Researcher: The target is a cyanobacterial anti-anti-sigma factor: MGVNPCILADSQDTHRSREEICMNVVIQPQGNLDLKASAMLQQNIARLAWEKYNRWFIDLGEVTTVSHSGLIALITANQLAKKTGRRLSLCNLKGSVMYLLEITELDRLLDILSDDDEPMGVVDKIVF

The starting nanobody, numbered sequentially rather than by an antibody scheme, is: EVQLVESGGGLVQAGGSLRLSCVASGITSDILFLAWYRQPPGNERDWVATILRALIDYADSVKGRFTVSRDNAKNTLYLQMNSLEPEDTATYYCWDLINFIWGQGTLVTVSS

In silico complex, binder last:
């Protein structure tokens, strides 16, 4: 039912039990969001709906261009996160991608972190 | 809350034309991204076309024959289908990408 909202704290080896663990996930495409990469993004996002991560990040730092399929994949990811009670944010956007989101008005739908923000806590990564 | 109603389907001879409409109601956001899909008899739903505000894209099988347009004042998406082929026979669905809502579909039958 619920997701794990906790941030993983580093436990020391002496008699300390682990604190509540919060799981964040970062999905990082390693190139432009073309048709193939968009399909891989959709697959990974669909799998996250079965996982206990409560905070989803898409790191677009290696992405210069986004195809139409890529825009659909981002919309779908966002709406799936909302419907399943998770929060999705985009980070590390290059100017070309930011411009595309602005002209499509997707910047009004998607939560875009500033350049100074980064995921906090323990972070699992999916790179493709 | 959001509802999509397709209309305009029917029986048409190969080479003919039809214009489908998708009327959206219950809209609570000024962001409305819509797509056309079709489901041939006994098959999966296939993507046909998407409109993201001004950005429009089409499946290769329909490029040059189908045209999407939108009347924002009426919250209506249109699909103009020309040079229809028997392979275009399908139930055509409108899809709201934001709300994950399908319409009921409208049947298009293209006879040879």
């Amino acid at each position: 039912m619920g997701v794990n909202p906790c941030i993983l704290a580093d436990s020391q080896d002496t008699h300390r039990s682990r604190e509540e663990i919060c799981m964040n996930v970062v999905i990082q495409p390693q190139g432009n969001l073309d048709l193939k990469a968009s399909a891989m993004l959709q697959q990974n996002i669909a799998r996250l709906a079965w996982e206990k991560y409560n905070r989803w990040f898409i790191d677009l730092g290696e992405v210069t261009t986004v195809s139409h399929s890529g825009l659909i994949a981002l919309i779908t990811a966002n709406q799936l996160a909302k419907k399943t009670g998770r929060r999705l944010s985009l980070c590390n956007l290059k100017g070309s991608v930011m411009y595309l989101l602005e002209i499509t008005e997707l910047d009004r739908l998607l939560d875009i972190l500033s350049d100074d923000d980064e995921p906090m806590g323990v972070v699992d990564k999916i790179v493709f | 809350e959001v509802q999509l109603v397709e209309s305009g389907g029917g029986l048409v001879q190969a080479g003919g034309s039809l214009r489908l409409s998708c009327v959206a109601s219950g809209i609570t956001s000024d962001i409305l991204f819509l797509a056309w899909y079709r489901q041939p008899p006994g098959n999966e739903r296939d993507w046909v076309a998407t409109i993201l505000r001004a950005l429009i894209d089409y499946a290769d099988s329909v490029k040059g024959r189908f045209t999407v347009s939108r009347d924002n004042a009426k919250n209506t998406l249109y699909l103009q289908m020309n040079s229809l082929e028997p392979e275009d026979t399908a139930t055509y669905y409108c899809w709201d990408l934001i709300n994950f809502i399908w319409g009921q579909g409208t049947l298009v039958t293209v006879s040879s």

Where does it sit?

Modeller: On a mostly helical surface spanning target His68 to Gln79 and Ile103 to Leu109, with Glu105 in a loop. All structures and outcomes here are unverified predictions, not measurements. Each trial is compared with the parent sequence, the best design so far.

Researcher: Does N99L+F100L, in CDR3, strengthen binding?

Modeller: No, predicted binding matches the parent's. Binder Leu100 keeps phenylalanine's contacts with target Thr76 and Gln79, trading Lys83 for Leu80, while position 99 still only grazes Lys83. Neither mutation is kept.

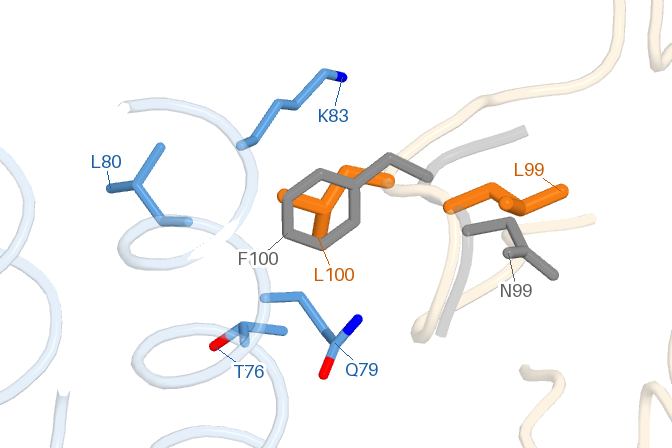
N99L+F100L near target Thr76, Gln79, Leu80 and Lys83, with old side chains gray, new ones orange and target residues blue. The close-ups each come from a single predicted structure, whose polar contacts are dashed; only those that persist from model to model count as bonds in the text.

Researcher: Is L97I+F100Q better, worse or a tie?

Modeller: Better, by prediction, and both carry forward. Binder Ile97 reaches target Ile75 as well as Ile72, and binder Trp95 joins in against Ile72. Gln100 gives up most of phenylalanine's packing. Fuller coverage of the two target isoleucines may explain the gain, though neither mutation is isolated.

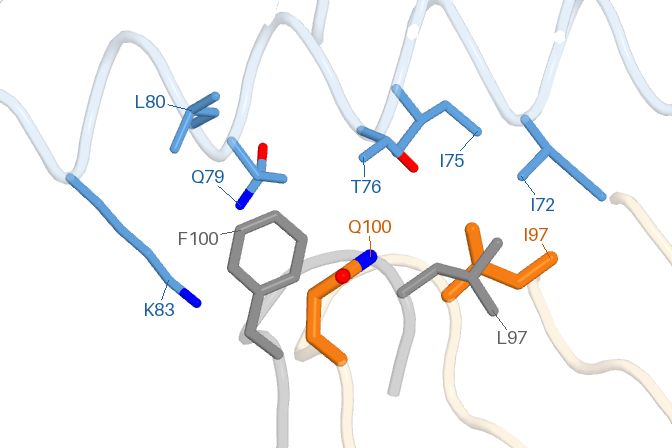
L97I+F100Q beside target Ile72, Ile75, Thr76 and Gln79.

Researcher: Does L52S, in CDR2, enhance affinity?

Modeller: Yes, predicted affinity rises, so it stays. Serine loses leucine's contact with target Leu71 and just brushes Thr104. However, binder Phe33 now reaches Leu71, and binder Ile31 meets target Glu105 and Leu109. The smaller residue may let CDR1 settle closer.

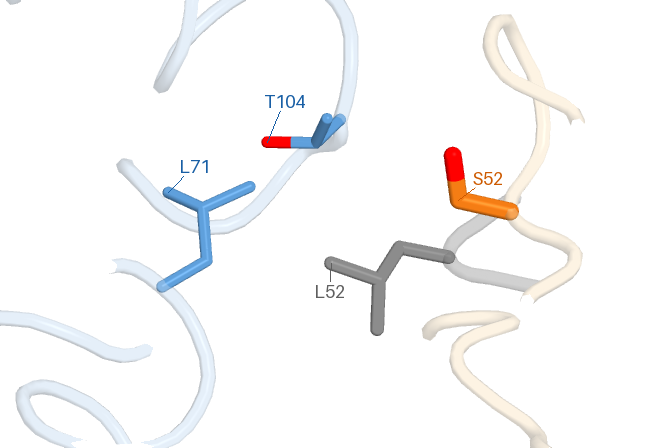
L52S near target Leu71 and Thr104.

Researcher: Would skipping F33L+R53E mean missing a better binder?

Modeller: No, predicted binding falls sharply, with no reliable placement on the target. Binder Phe33 covered target Leu71, Ile75 and Leu106, and Arg53 formed a salt bridge with target Glu105. A smaller side chain and two facing negative charges could both hurt.

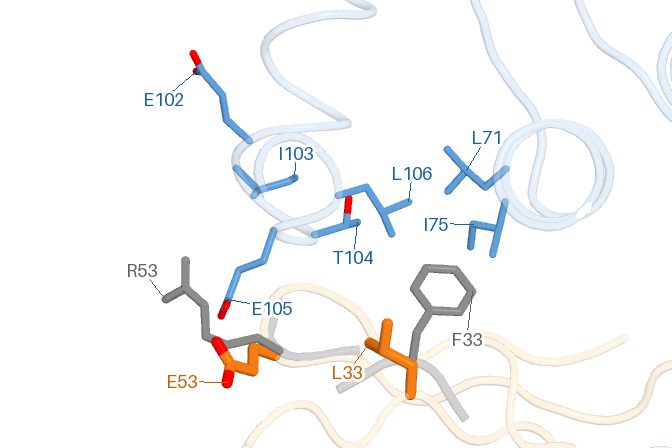
F33L+R53E laid onto the earlier design's pose, near target Leu71, Ile75, Glu105 and Leu106.

Researcher: How does S29A+F33Y+S52L compare?

Modeller: It probably outperforms the parent and replaces it. Binder Tyr33 packs against target Leu106 and hydrogen-bonds to the Thr104 backbone, something phenylalanine's ring cannot do. The restored Leu52 covers target Leu71 and Thr104, while position 29 still makes no lasting contact. Residues 33 and 52 may work as a pair, but the credit cannot be divided.

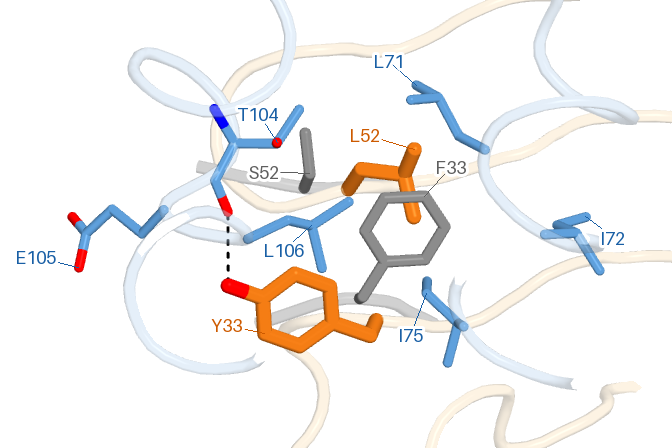
F33Y and S52L beside target Leu71, Thr104 and Leu106.

Researcher: Does L52F+L55F+W95L bring stronger binding?

Modeller: No, predicted binding weakens greatly. Both phenylalanines touch more of the target than the leucines did, but binder position 95 loses target Ile72. That loss or crowding in CDR2 could be responsible; extra contact need not mean better fit.

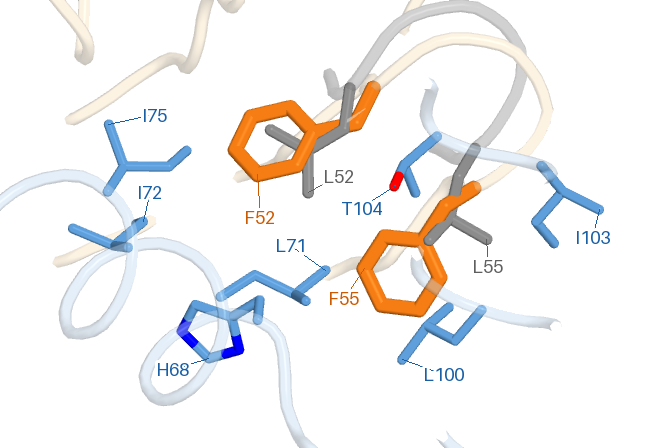
L52F and L55F among target His68, Leu71, Ile72, Ile75 and Thr104.

Researcher: How would you tag Y33K?

Modeller: Worse, in the prediction. Lysine only skims target Thr104 and Glu105, losing the backbone hydrogen bond and the Leu106 packing. Binder Ile97 also leaves target Ile72. A flexible, charged chain seems a poor substitute for the ring.

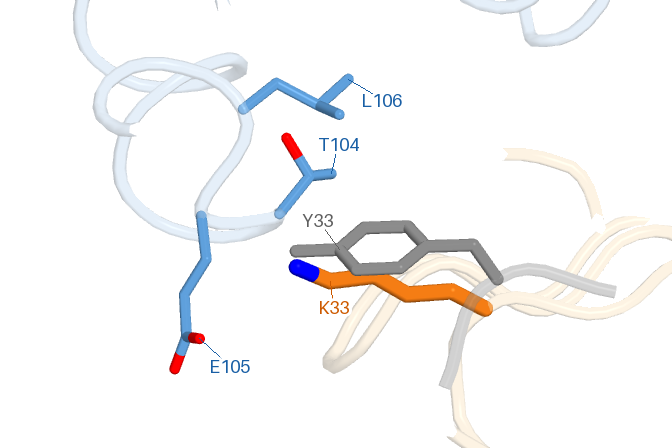
Y33K near target Thr104, Glu105 and Leu106.

Researcher: Does T50I+L55V show enhanced affinity?

Modeller: No, predicted affinity is diminished. Binder Ile50 adds target Ile72 to its His68 contact, and Val55 adds Ile103 to Thr104. Meanwhile binder Ile97 loses Ile72, so the new isoleucine may just displace an existing partner.

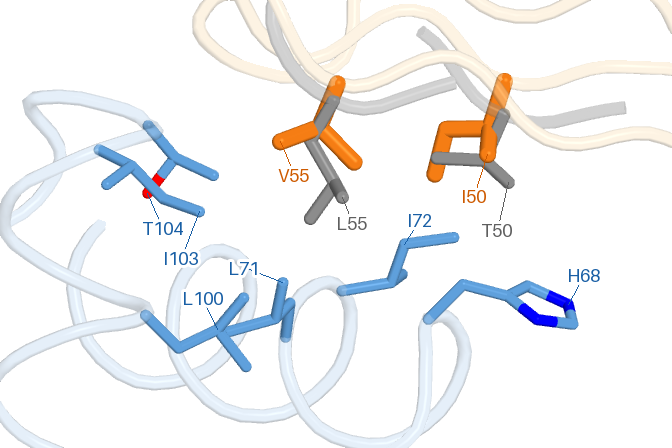
T50I+L55V near target His68, Ile72, Ile103 and Thr104.

Researcher: Would I lose a better binder by dropping Y33I+L52Y?

Modeller: No, it is predicted to be far worse, with no dependable pose. Isoleucine cannot supply Tyr33's hydrogen bond, and tyrosine may be too large for Leu52's place against target Leu71 and Thr104.

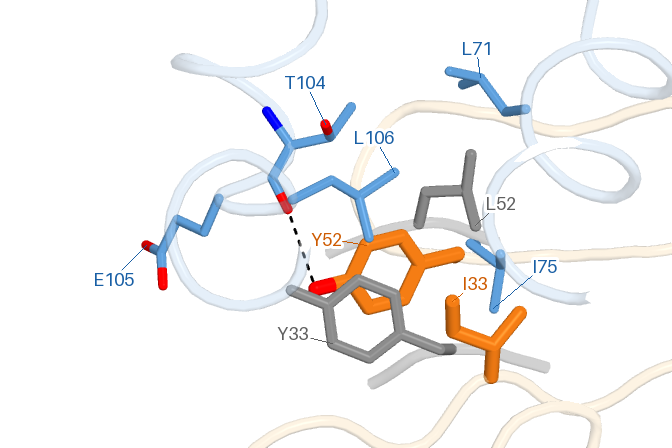
Y33I+L52Y near target Leu71, Thr104 and Leu106.

Researcher: What is your assessment of Y33R+L52K?

Modeller: It probably falls far below the parent, and its position on the target is uncertain. Two positive charges replace residues that lay against target Leu71 and Leu106, where shedding water would likely be costly.

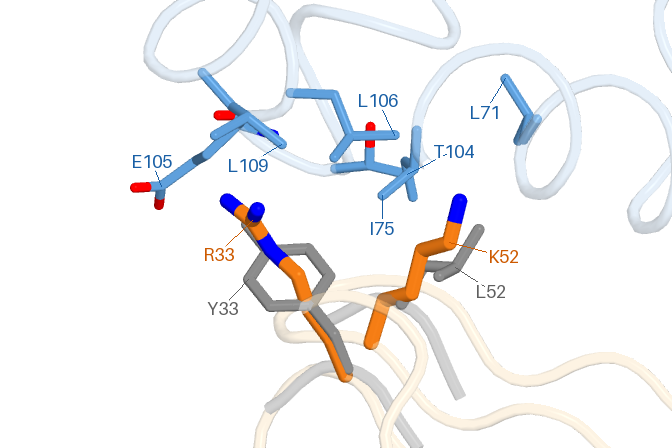
Y33R+L52K laid onto the earlier design's pose, near target Leu71, Thr104 and Leu106.

Researcher: Does L52H strengthen binding?

Modeller: No, predicted binding is much weaker. Histidine gives up target Leu71 and hydrogen-bonds to the Thr104 backbone, while binder Tyr33 loses its own bond there. New polar contacts with target His68 and Arg108 apparently fail to compensate.

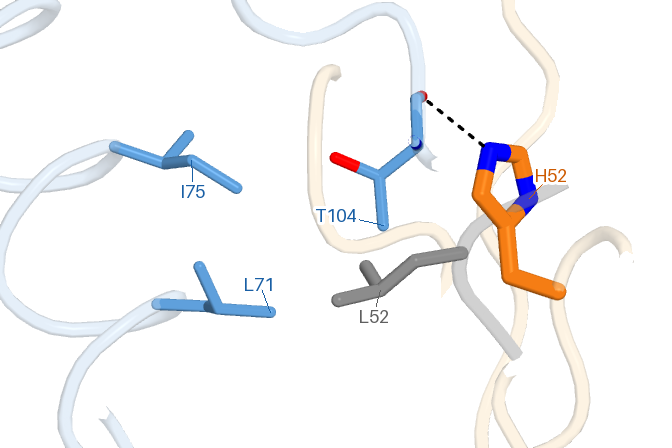
L52H beside target Leu71, Ile75 and Thr104.

Researcher: Better, worse or tie for L52V?

Modeller: Far worse, as modelled. Valine touches target Leu71 and Thr104 just as leucine does, so the contacts don't explain the drop.

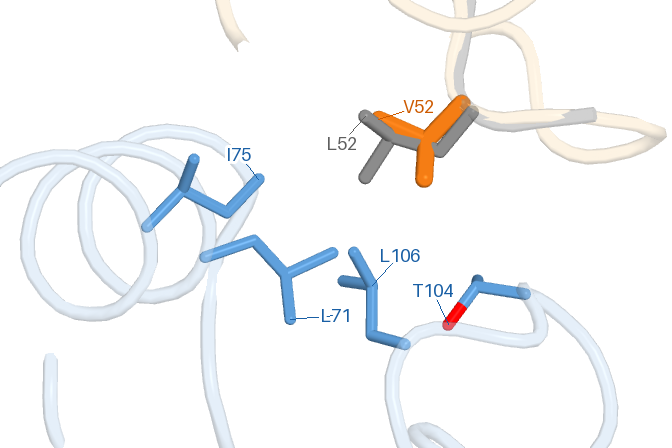
L52V beside target Leu71, Thr104 and Leu106.

Researcher: Is affinity enhanced with Y33N?

Modeller: No, it is predicted to decline. Asparagine can hydrogen-bond but seems too short here, holding neither target Thr104 nor Leu106. Binder Ile97 also loses target Ile72 and Ile75, suggesting that the ring helps seat CDR3.

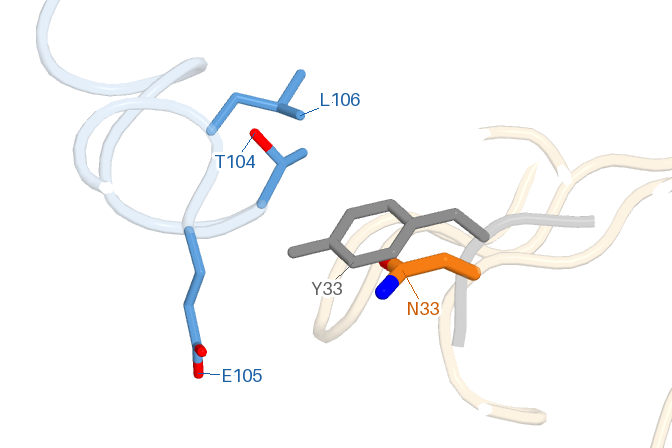
Y33N near target Thr104, Glu105 and Leu106.

Researcher: Would leaving out L52V+I97L cost me a better binder?

Modeller: No, expected binding declines. Binder Val52 contacts target Leu106 instead of Leu71. Leu97 keeps target Ile72 and Ile75, but binder Trp95 loses Ile72. The drop is milder than with valine alone, so Leu97 is not clearly to blame.

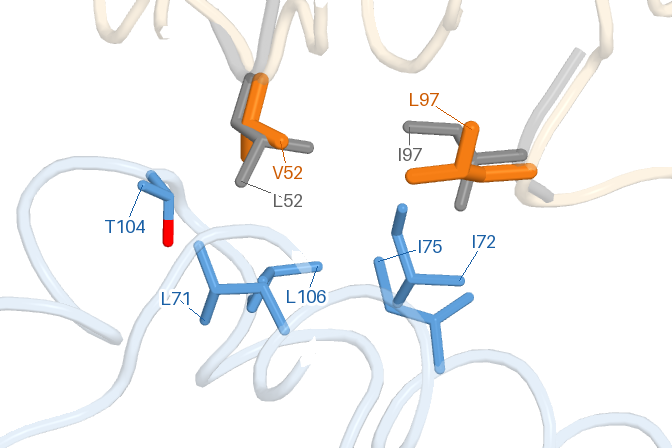
L52V+I97L among target Leu71, Ile72, Ile75, Thr104 and Leu106.

Researcher: How does L52I+L55Y+I98V fare?

Modeller: It probably underperforms the parent. Binder Ile52 and Tyr55 spread over more target surface, yet Tyr33 loses its hydrogen bond. Position 98 also trades a backbone hydrogen bond to target Gln79 for packing. Either loss might matter.

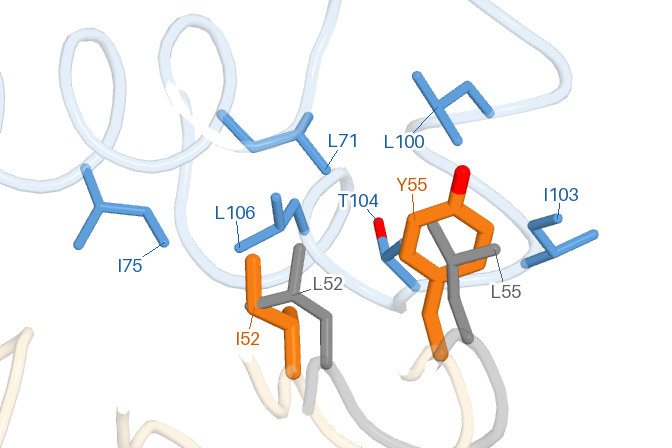
L52I and L55Y near target Leu71, Ile75, Leu100, Thr104 and Leu106.

Researcher: Does L55I+I97F+Q100N give stronger binding?

Modeller: No, predicted binding weakens sharply. Binder position 55 moves from target Thr104 to Ile103, Phe97 keeps Ile72 and Ile75, and Asn100 remains peripheral. The ring may fit poorly, but these modest contact changes leave the cause unclear.

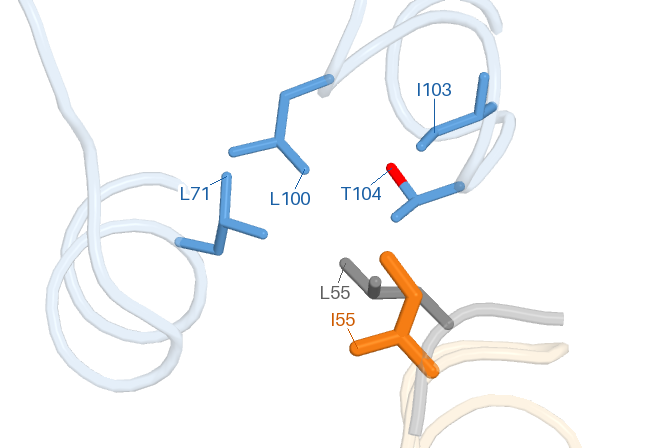
L55I near target Leu71, Ile103 and Thr104.

Researcher: Which tag fits R53Q+I98V?

Modeller: A predicted tie, so the parent stays. Binder Gln53 still packs against target Thr104 and Glu105, replacing the salt bridge with a hydrogen bond. Val98 retains the backbone bond to target Gln79 and adds packing. A positive charge at 53 appears dispensable.

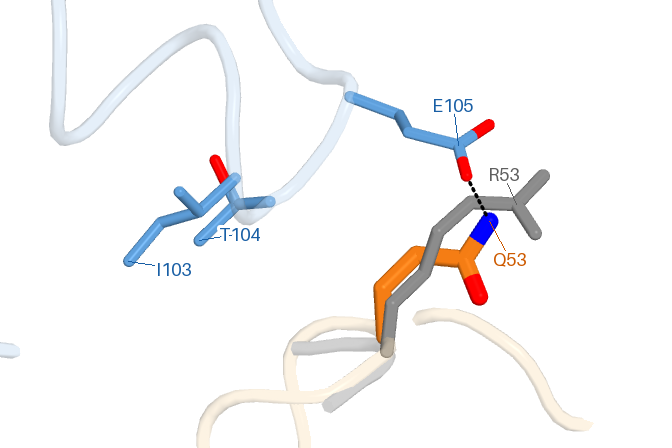
R53Q beside target Ile103, Thr104 and Glu105.

Researcher: Does D57E+I98V enhance affinity?

Modeller: Yes, predicted affinity improves, and both are kept. The longer binder Glu57 rests against target His68, which aspartate only grazed, and binder Thr50 gains target Ile72. Val98 packs against target Gln79 without the backbone bond. Glutamate's reach is a plausible cause, though it is not tested alone.

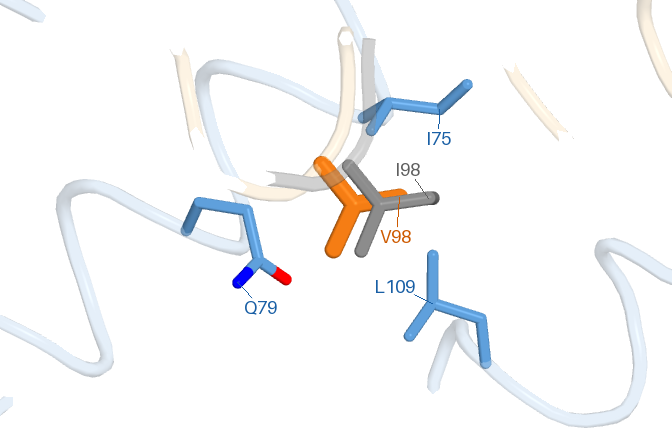
I98V near target Ile75, Gln79 and Leu109.

Researcher: Would setting aside I97S+Q100N mean missing a better binder?

Modeller: No, predicted binding drops steeply. Binder Ser97 hardly reaches target Ile72 and Ile75, and Asn100 loses glutamine's faint contacts. Uncovering that hydrophobic patch is the likelier cause, although both variants with Asn100 fare badly.

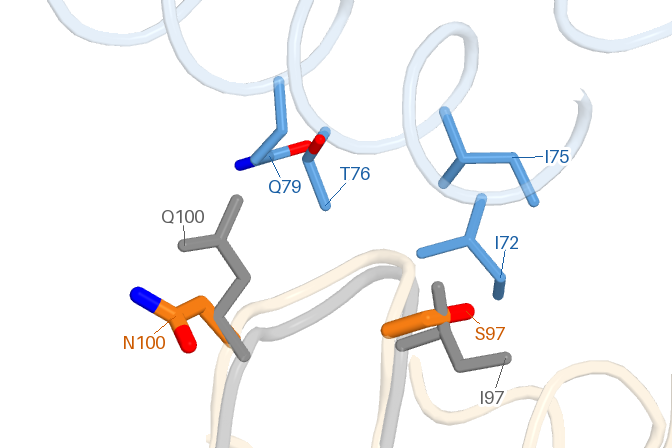
I97S+Q100N near target Ile72, Ile75, Thr76 and Gln79.

Researcher: Which design is best overall?

Modeller: The one with S29A+F33Y+D57E+L97I+I98V+F100Q, which is predicted to bind far better than the start, through a confidently modelled interface: EVQLVESGGGLVQAGGSLRLSCVASGITADILYLAWYRQPPGNERDWVATILRALIEYADSVKGRFTVSRDNAKNTLYLQMNSLEPEDTATYYCWDIVNQIWGQGTLVTVSS

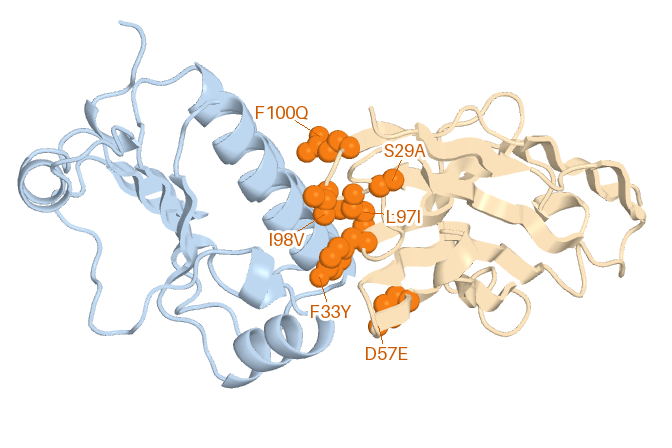
The final complex, with the target pale blue, the binder pale orange and side chains that differ from the start as orange spheres.

Researcher: What does this target want from a binder?

Modeller: The predictions favor hydrophobic cover with a few well-placed polar groups. Binder Tyr33 supplies a ring against target Leu106 and a hydrogen bond to the Thr104 backbone. Alongside it, position 52 prefers leucine against target Leu71 and Thr104; serine's advantage is seen only with Phe33. Binder Ile97 and Trp95 cover the target's Ile72 and Ile75 patch, and Leu55 rests on target Thr104.

Around that core, the predictions favor arginine or glutamine at binder 53 facing target Glu105, glutamate at 57 reaching target His68, and valine or isoleucine at 98 beside target Gln79. Binder position 100 seems not to need a ring.

They argue against charged or small residues at 33, aromatic or beta-branched replacements for Leu52, and combinations that put an acid at 53, strip the hydrophobic side chain from 97 or add bulk merely to touch more surface.